# Mutating a nanobody against an archaeal Lrp/AsnC domain

The target was an Lrp/AsnC ligand binding domain-containing protein from a Marine Group I thaumarchaeote, possibly represented here by a single domain. The site consisted mainly of hydrophobic strands, together with a glycine-rich loop and the C-terminal tail.

Target sequence: MNISYVLISCEVGAEKSILAELKSLESVKEVSGLFGGYDIIVKLEAMSEEEIKDIVVSKIRNLKKIRTIVVLTVKETQ

Starting nanobody: QVQLVETGGGLVQAGGSLRLSCAASGNISSINVMGWFRQAPGKQRELVAAIFSVGTIFYADSVKGRFTISRDNTKGSVYLQMNSLKPEDTAVYYCAAFIERGIGDTDGYWGRGTQVTVSS

Here is the predicted structure of the unmutated complex.
Amino acid sequence: MNISYVLISCEVGAEKSILAELKSLESVKEVSGLFGGYDIIVKLEAMSEEEIKDIVVSKIRNLKKIRTIVVLTVKETQ
Amino acid sequence: QVQLVETGGGLVQAGGSLRLSCAASGNISSINVMGWFRQAPGKQRELVAAIFSVGTIFYADSVKGRFTISRDNTKGSVYLQMNSLKPEDTAVYYCAAFIERGIGDTDGYWGRGTQVTVSS
């Protein structure tokens, strides 16, 4: 299993809608609100880094009112 | 290229405190996120706390109220103050830094890790 943390900034007022969409995704394990320049952090877990990238590009990035996305890929070895 | 060096790990009694330090060198002006991850025996590496260049701070639920992440605004240094330590906090703690390259792409840099052991 591969893990990534995805940080999202969105338009004001879109947080609840985006949270609802994210929670419907099977690969989303945890979702939390943030304070500051980013609004949401999501923990993704999938079978591969390629699957995580596909989820980010095809399912998350395409949500309405997304401004920016940053992906923190977790490495298990050096 | 970013190089990260952790210090401050060790053995401590439950209820005690430790302060971890992470010194960054290299292309530090491009770093979007610095933070601490930990890996306990038999578990996956998990995010503990992160501080973002835009000022956002994140804590895992298991450490909220006990751990504090901070940053030296003149150096590329990040610190993790760990109070009220529990045996469950026993892990190798890794400093990490991430530089965004594009949508969905980041370069991640990791230190070697520092062992934290909390005895009862």

Numbering is sequential along each chain, not an antibody scheme. Every structure and effect described here came from computation on modelled interfaces, not from experiment.

At the start, the nanobody's CDR2 lay against the target's L34–Y38 loop, CDR3 followed the strand carrying target V70–L72, and the framework met target Y5 and the tail. Each round mutated the baseline, the best design so far, and was compared with it.

## Round 1: V54S

With V54S in CDR2, the design ranked worse. Valine had rested against target G37 and Y38, whereas serine only grazed target D39. Framework contacts also rearranged. The smaller, polar side chain probably covered the loop less well.

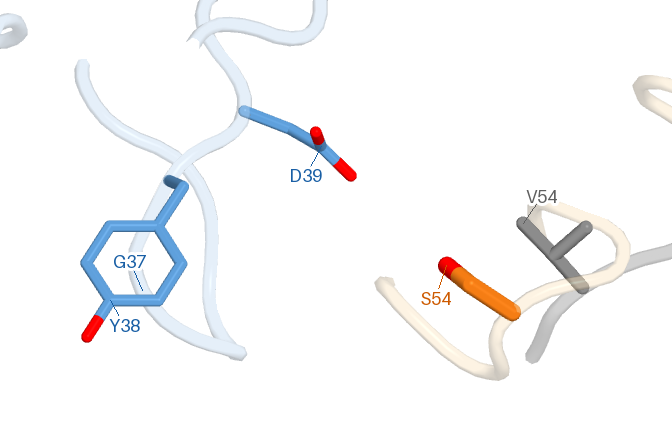
V54S beside target G37, Y38 and D39, with the old side chain gray, the new one orange and target residues blue. These views use one predicted model apiece and draw its polar contacts as dashes; some don't hold up in repeat predictions, and the text doesn't count them.

## Round 2: F58M

Predicted affinity fell with F58M, also in CDR2. Phenylalanine had spanned target L34 and I41, but methionine kept only I41. A flexible chain, though hydrophobic, seemed a poor substitute for a broad, flat ring.

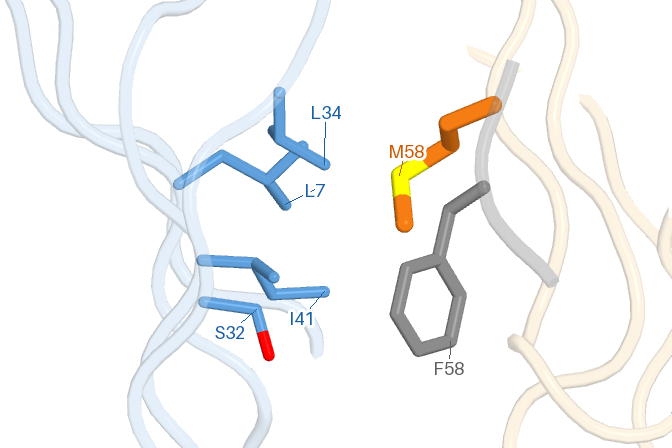
F58M with target L7, S32, L34 and I41.

## Round 3: I57S and F58K

The CDR2 pair I57S and F58K was computed to be strongly unfavorable. No reliable binding pose emerged. I57 had only brushed target L34 and F35, while F58 had covered a hydrophobic patch unlikely to suit a charge. This round could not separate the two effects.

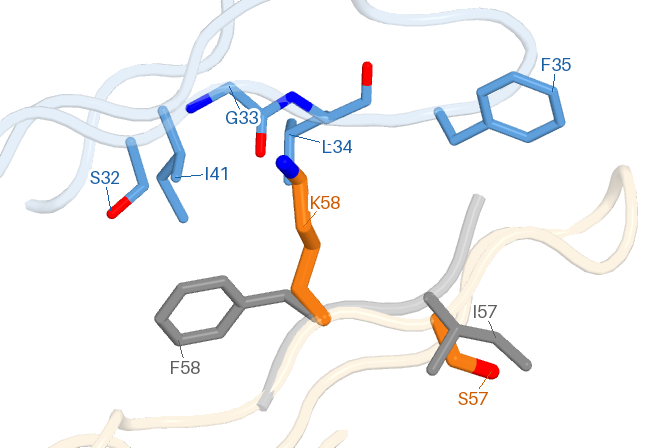
I57S and F58K overlaid on the baseline pose, near target L34, F35 and I41.

## Round 4: F52W and F98L

Combining F52W in CDR2 with F98L in CDR3 ranked far worse, leaving the nanobody's placement uncertain. F52 had contacted target L7 and Y38, and F98 had lain on target L72. Extra bulk at 52, the missing ring at 98, or both could have been responsible.

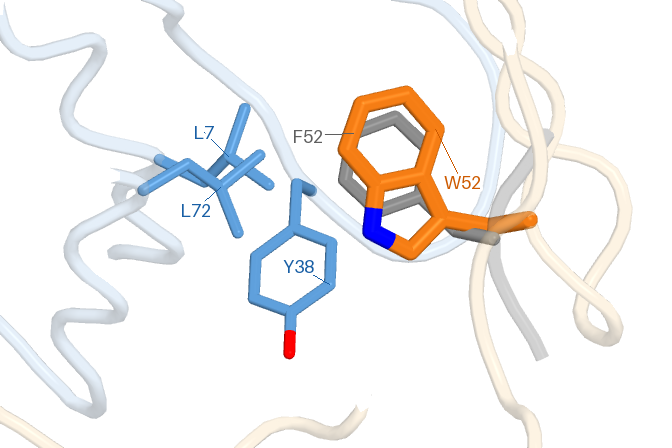
F52W with target L7, Y38 and L72.

## Round 5: F98I

On its own, F98I was predicted to destabilize the complex greatly. The model gave no dependable pose, so the new contacts were unknown. Isoleucine is hydrophobic too, which suggested that the aromatic ring's shape mattered against target L72.

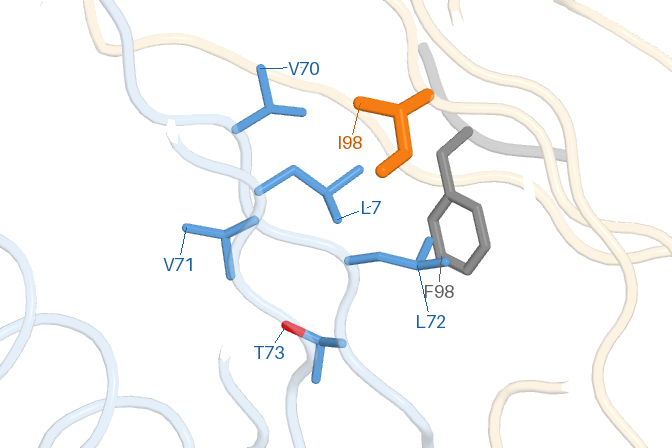
F98I with target L7 and V70–T73.

## Round 6: T106S

T106S in CDR3 left predicted affinity about the same. Both threonine and serine hydrogen-bonded to the backbone of target V71, so the methyl group appeared dispensable. With no clear gain, the starting design remained the baseline.

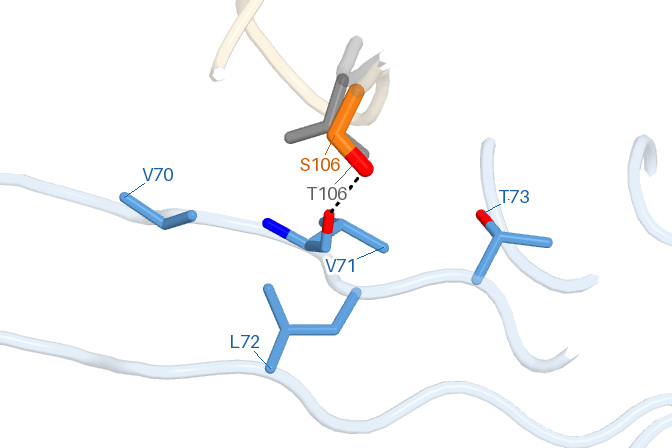
T106S alongside target V70–T73.

## Round 7: F58Y

The CDR2 mutation F58Y ranked better and became the baseline. Tyrosine preserved the ring's packing against target L34 and I41. Its hydroxyl gained no identified partner, so the contacts did not explain the improvement.

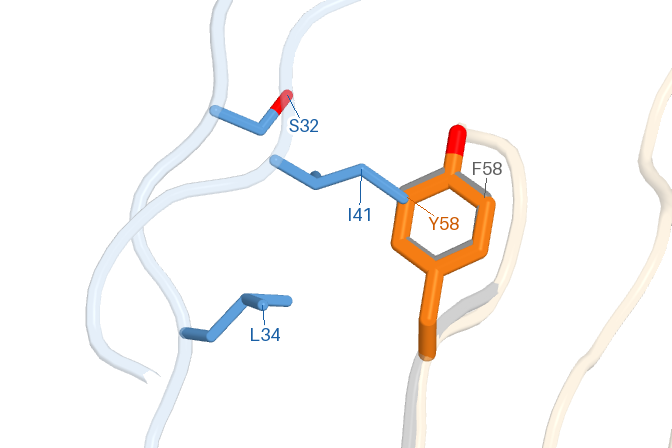
F58Y with target S32, L34 and I41.

## Round 8: T106I

Predicted affinity fell sharply with T106I in CDR3, and the pose could no longer be modelled with confidence. Isoleucine is bulkier than threonine and lacks the hydroxyl that had bonded to the target's V71 backbone. Losing that bond was a plausible cause.

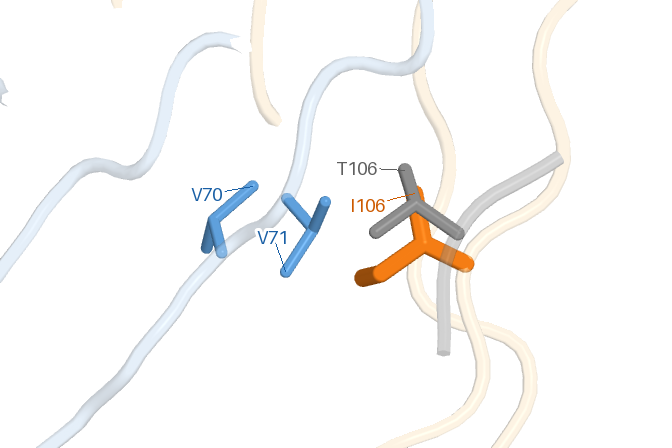
T106I next to target V70 and V71.

## Round 9: T56A

T56A in CDR2 was computed to be highly unfavorable. Threonine had touched target L34 and hydrogen-bonded to the backbone of target F35, G37 and Y38. Alanine still nestled against target G36–Y38 but made none of those bonds, and some framework contacts with the tail disappeared. The hydroxyl probably anchored the loop.

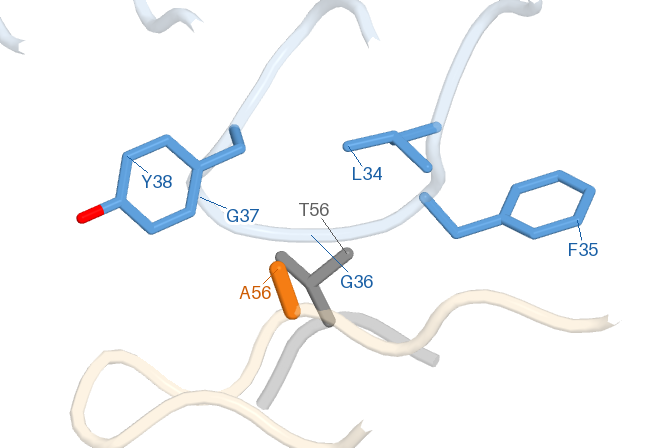
T56A against the target's L34–Y38 loop.

## Round 10: T106V

The design carrying T106V in CDR3 ranked far worse. Valine traded the hydrogen bond to target V71 for packing against target V70 and L72, and a new backbone bond from binder G104 to target V71 did not compensate. Valine is nearly threonine's shape, so this result, alongside the tolerated serine, pointed to the hydroxyl.

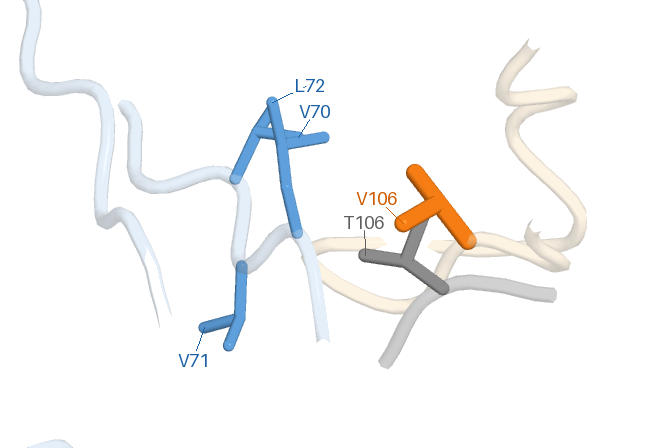
T106V with target V70, V71 and L72.

## Round 11: Y58K

Y58K in CDR2 was predicted to destabilize the complex severely. No trustworthy pose remained. Lysine presumably could not replace the ring over target L34 and I41, where burying its charge would be costly. Unlike round 3, this round isolated the lysine.

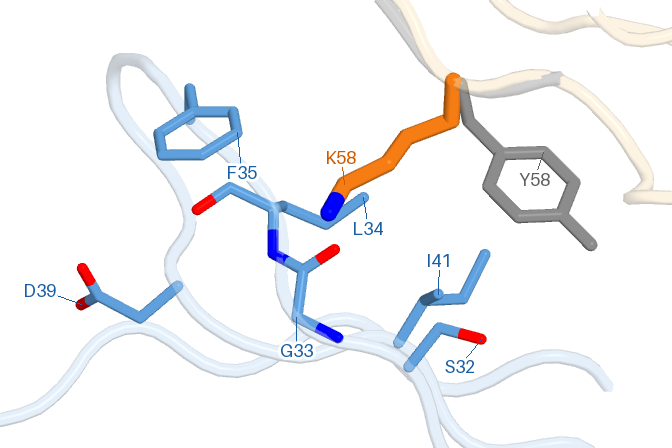
Y58K overlaid on the baseline pose, near target L34, D39 and I41.

## Round 12: V33W

V33W in CDR1 brought a large fall in predicted affinity. Valine had sat against target L72, and with tryptophan the model settled on no convincing pose. The much larger side chain may have crowded the interface.

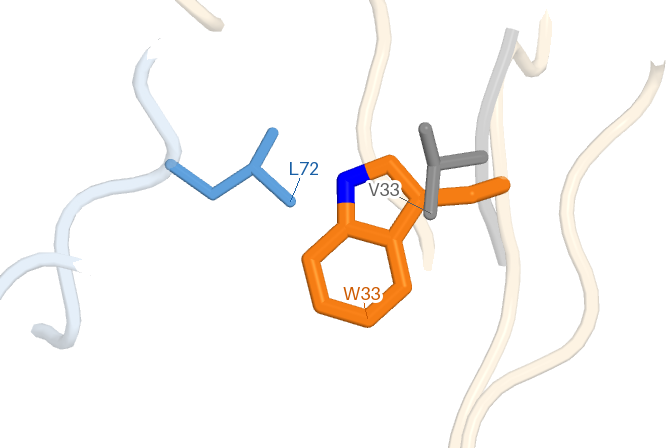
V33W beside target L72.

## Round 13: F98Y

F98Y in CDR3 was computed to be favorable and joined Y58 in the baseline. The ring stayed on target L72, while the tyrosine added a hydrogen bond to the backbone of target T73, a likely source of the gain. Binder G104 also formed a backbone bond with target V71, although binder I103 left target R61.

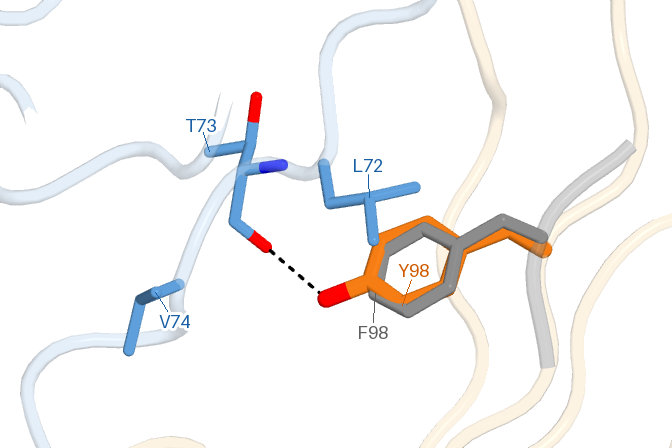
F98Y with target L72, T73 and V74.

## Round 14: E100L

The E100L variant in CDR3 ranked worse. Glutamate had only skimmed target Y38 and V70 in this baseline. Leucine packed against V70, but the backbone bond between binder G104 and target V71 vanished. Added hydrophobic contact may have come at the expense of the CDR3 loop's fit.

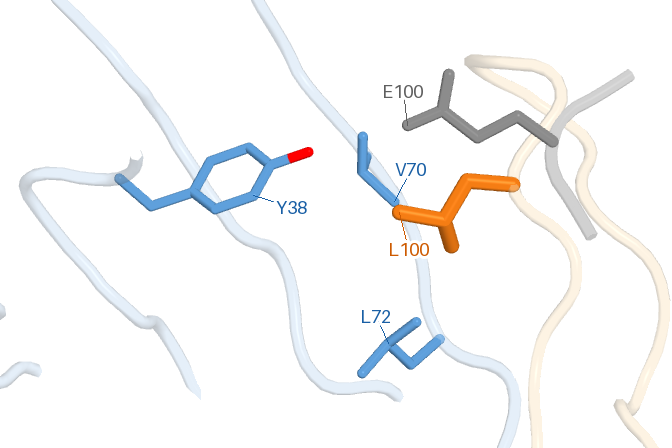
E100L with target Y38, V70 and L72.

## Round 15: F52S and G108D

Together, F52S in CDR2 and G108D in CDR3 were predicted to stabilize the complex, and both entered the baseline. Phenylalanine had touched target L7, Y38 and L72, while serine kept only Y38. Glycine had made no consistent contact, and aspartate only grazed target T73 and K75.

Elsewhere, binder V33 reached target L7, binder V54 formed a backbone bond with target G37, and binder Y98 packed against target T73, though a few other contacts were lost. A smaller residue at 52 may have let its neighbors settle closer, but neither mutation could be credited alone.

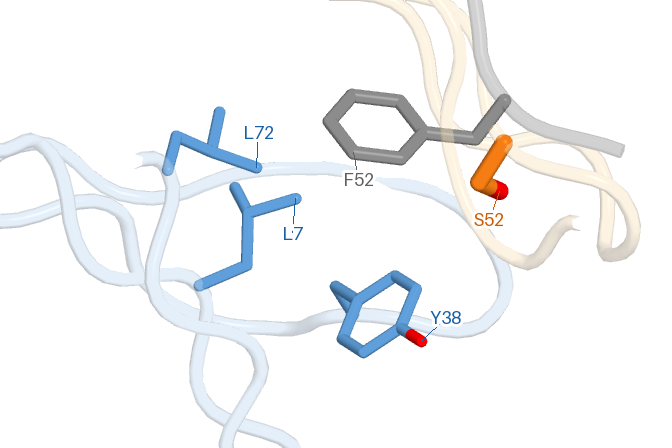
F52S with target L7, Y38 and L72.

## Round 16: T56I

Predicted affinity dropped steeply with T56I in CDR2. Isoleucine touched target L34 and D39 but lost threonine's hydrogen bonds to the loop backbone, and binder S52 and V54 lost loop contacts too. With alanine also disfavored, the missing hydroxyl was a likelier explanation than size.

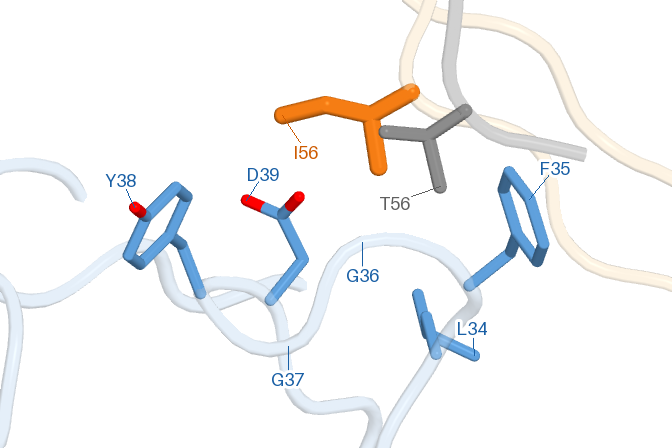
T56I with target L34–D39.

## Round 17: S52V

S52V in CDR2 was computed to be unfavorable. Both side chains contacted target Y38, but binder V33 lost target L7 and binder V54 lost its backbone bond with target G37. Both contacts had appeared in round 15, supporting the idea that a small residue at 52 left room for them.

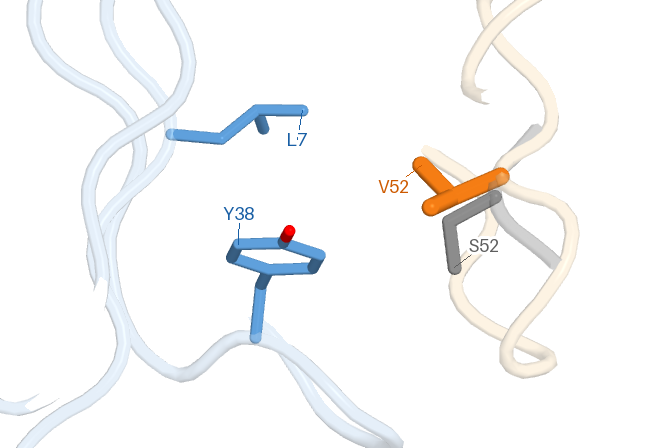
S52V with target L7 and Y38.

## Round 18: V33T

The CDR1 mutation V33T ranked about level with the baseline and was not kept. Threonine retained target L72 but lost target L7. The pose shifted, and binder Q39 and Q44 gained hydrogen bonds to target T77 and K43, respectively. These exchanges may have offset one another.

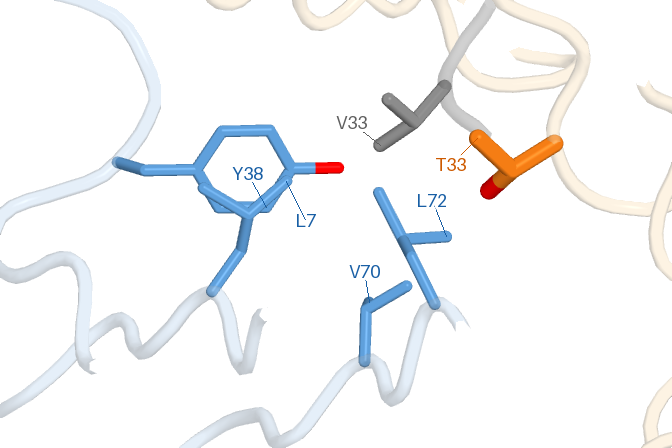
V33T with target L7, Y38, V70 and L72.

## The final design

The best design came from round 15 and carried F52S, F58Y, F98Y and G108D. It ranked far better than the start, and its interface was predicted with confidence.

Final nanobody: QVQLVETGGGLVQAGGSLRLSCAASGNISSINVMGWFRQAPGKQRELVAAISSVGTIYYADSVKGRFTISRDNTKGSVYLQMNSLKPEDTAVYYCAAYIERGIGDTDDYWGRGTQVTVSS

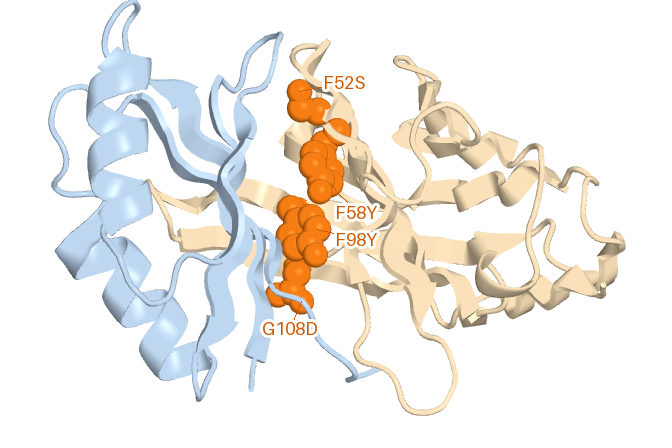
The final complex, with the target pale blue, the binder pale orange and side chains that differ from the start as orange spheres.

## What this target wants from a binder

The predictions favored hydroxyl groups facing the target's backbone. Binder T56 bonded to the F35–Y38 loop, and threonine or serine at 106 bonded to target V71. Every nonpolar replacement tried at these positions ranked far worse.

They also favored aromatic rings on hydrophobic patches, with tyrosine best both at binder 58, over target L34 and I41, and at 98, over target L72. Methionine or lysine at 58 and isoleucine at 98 were changes to avoid.

Nearby, compact side chains were preferred: valine or threonine over tryptophan at binder 33, serine over valine at 52, and valine over serine at 54. Glutamate outranked leucine at 100, while the separate value of D108 remained unknown. Framework residues F37, Q39, R45 and W110 held the target's tail in the final model, but were never mutated. Overall, the predictions favored preserving backbone hydrogen bonds over adding hydrophobic bulk.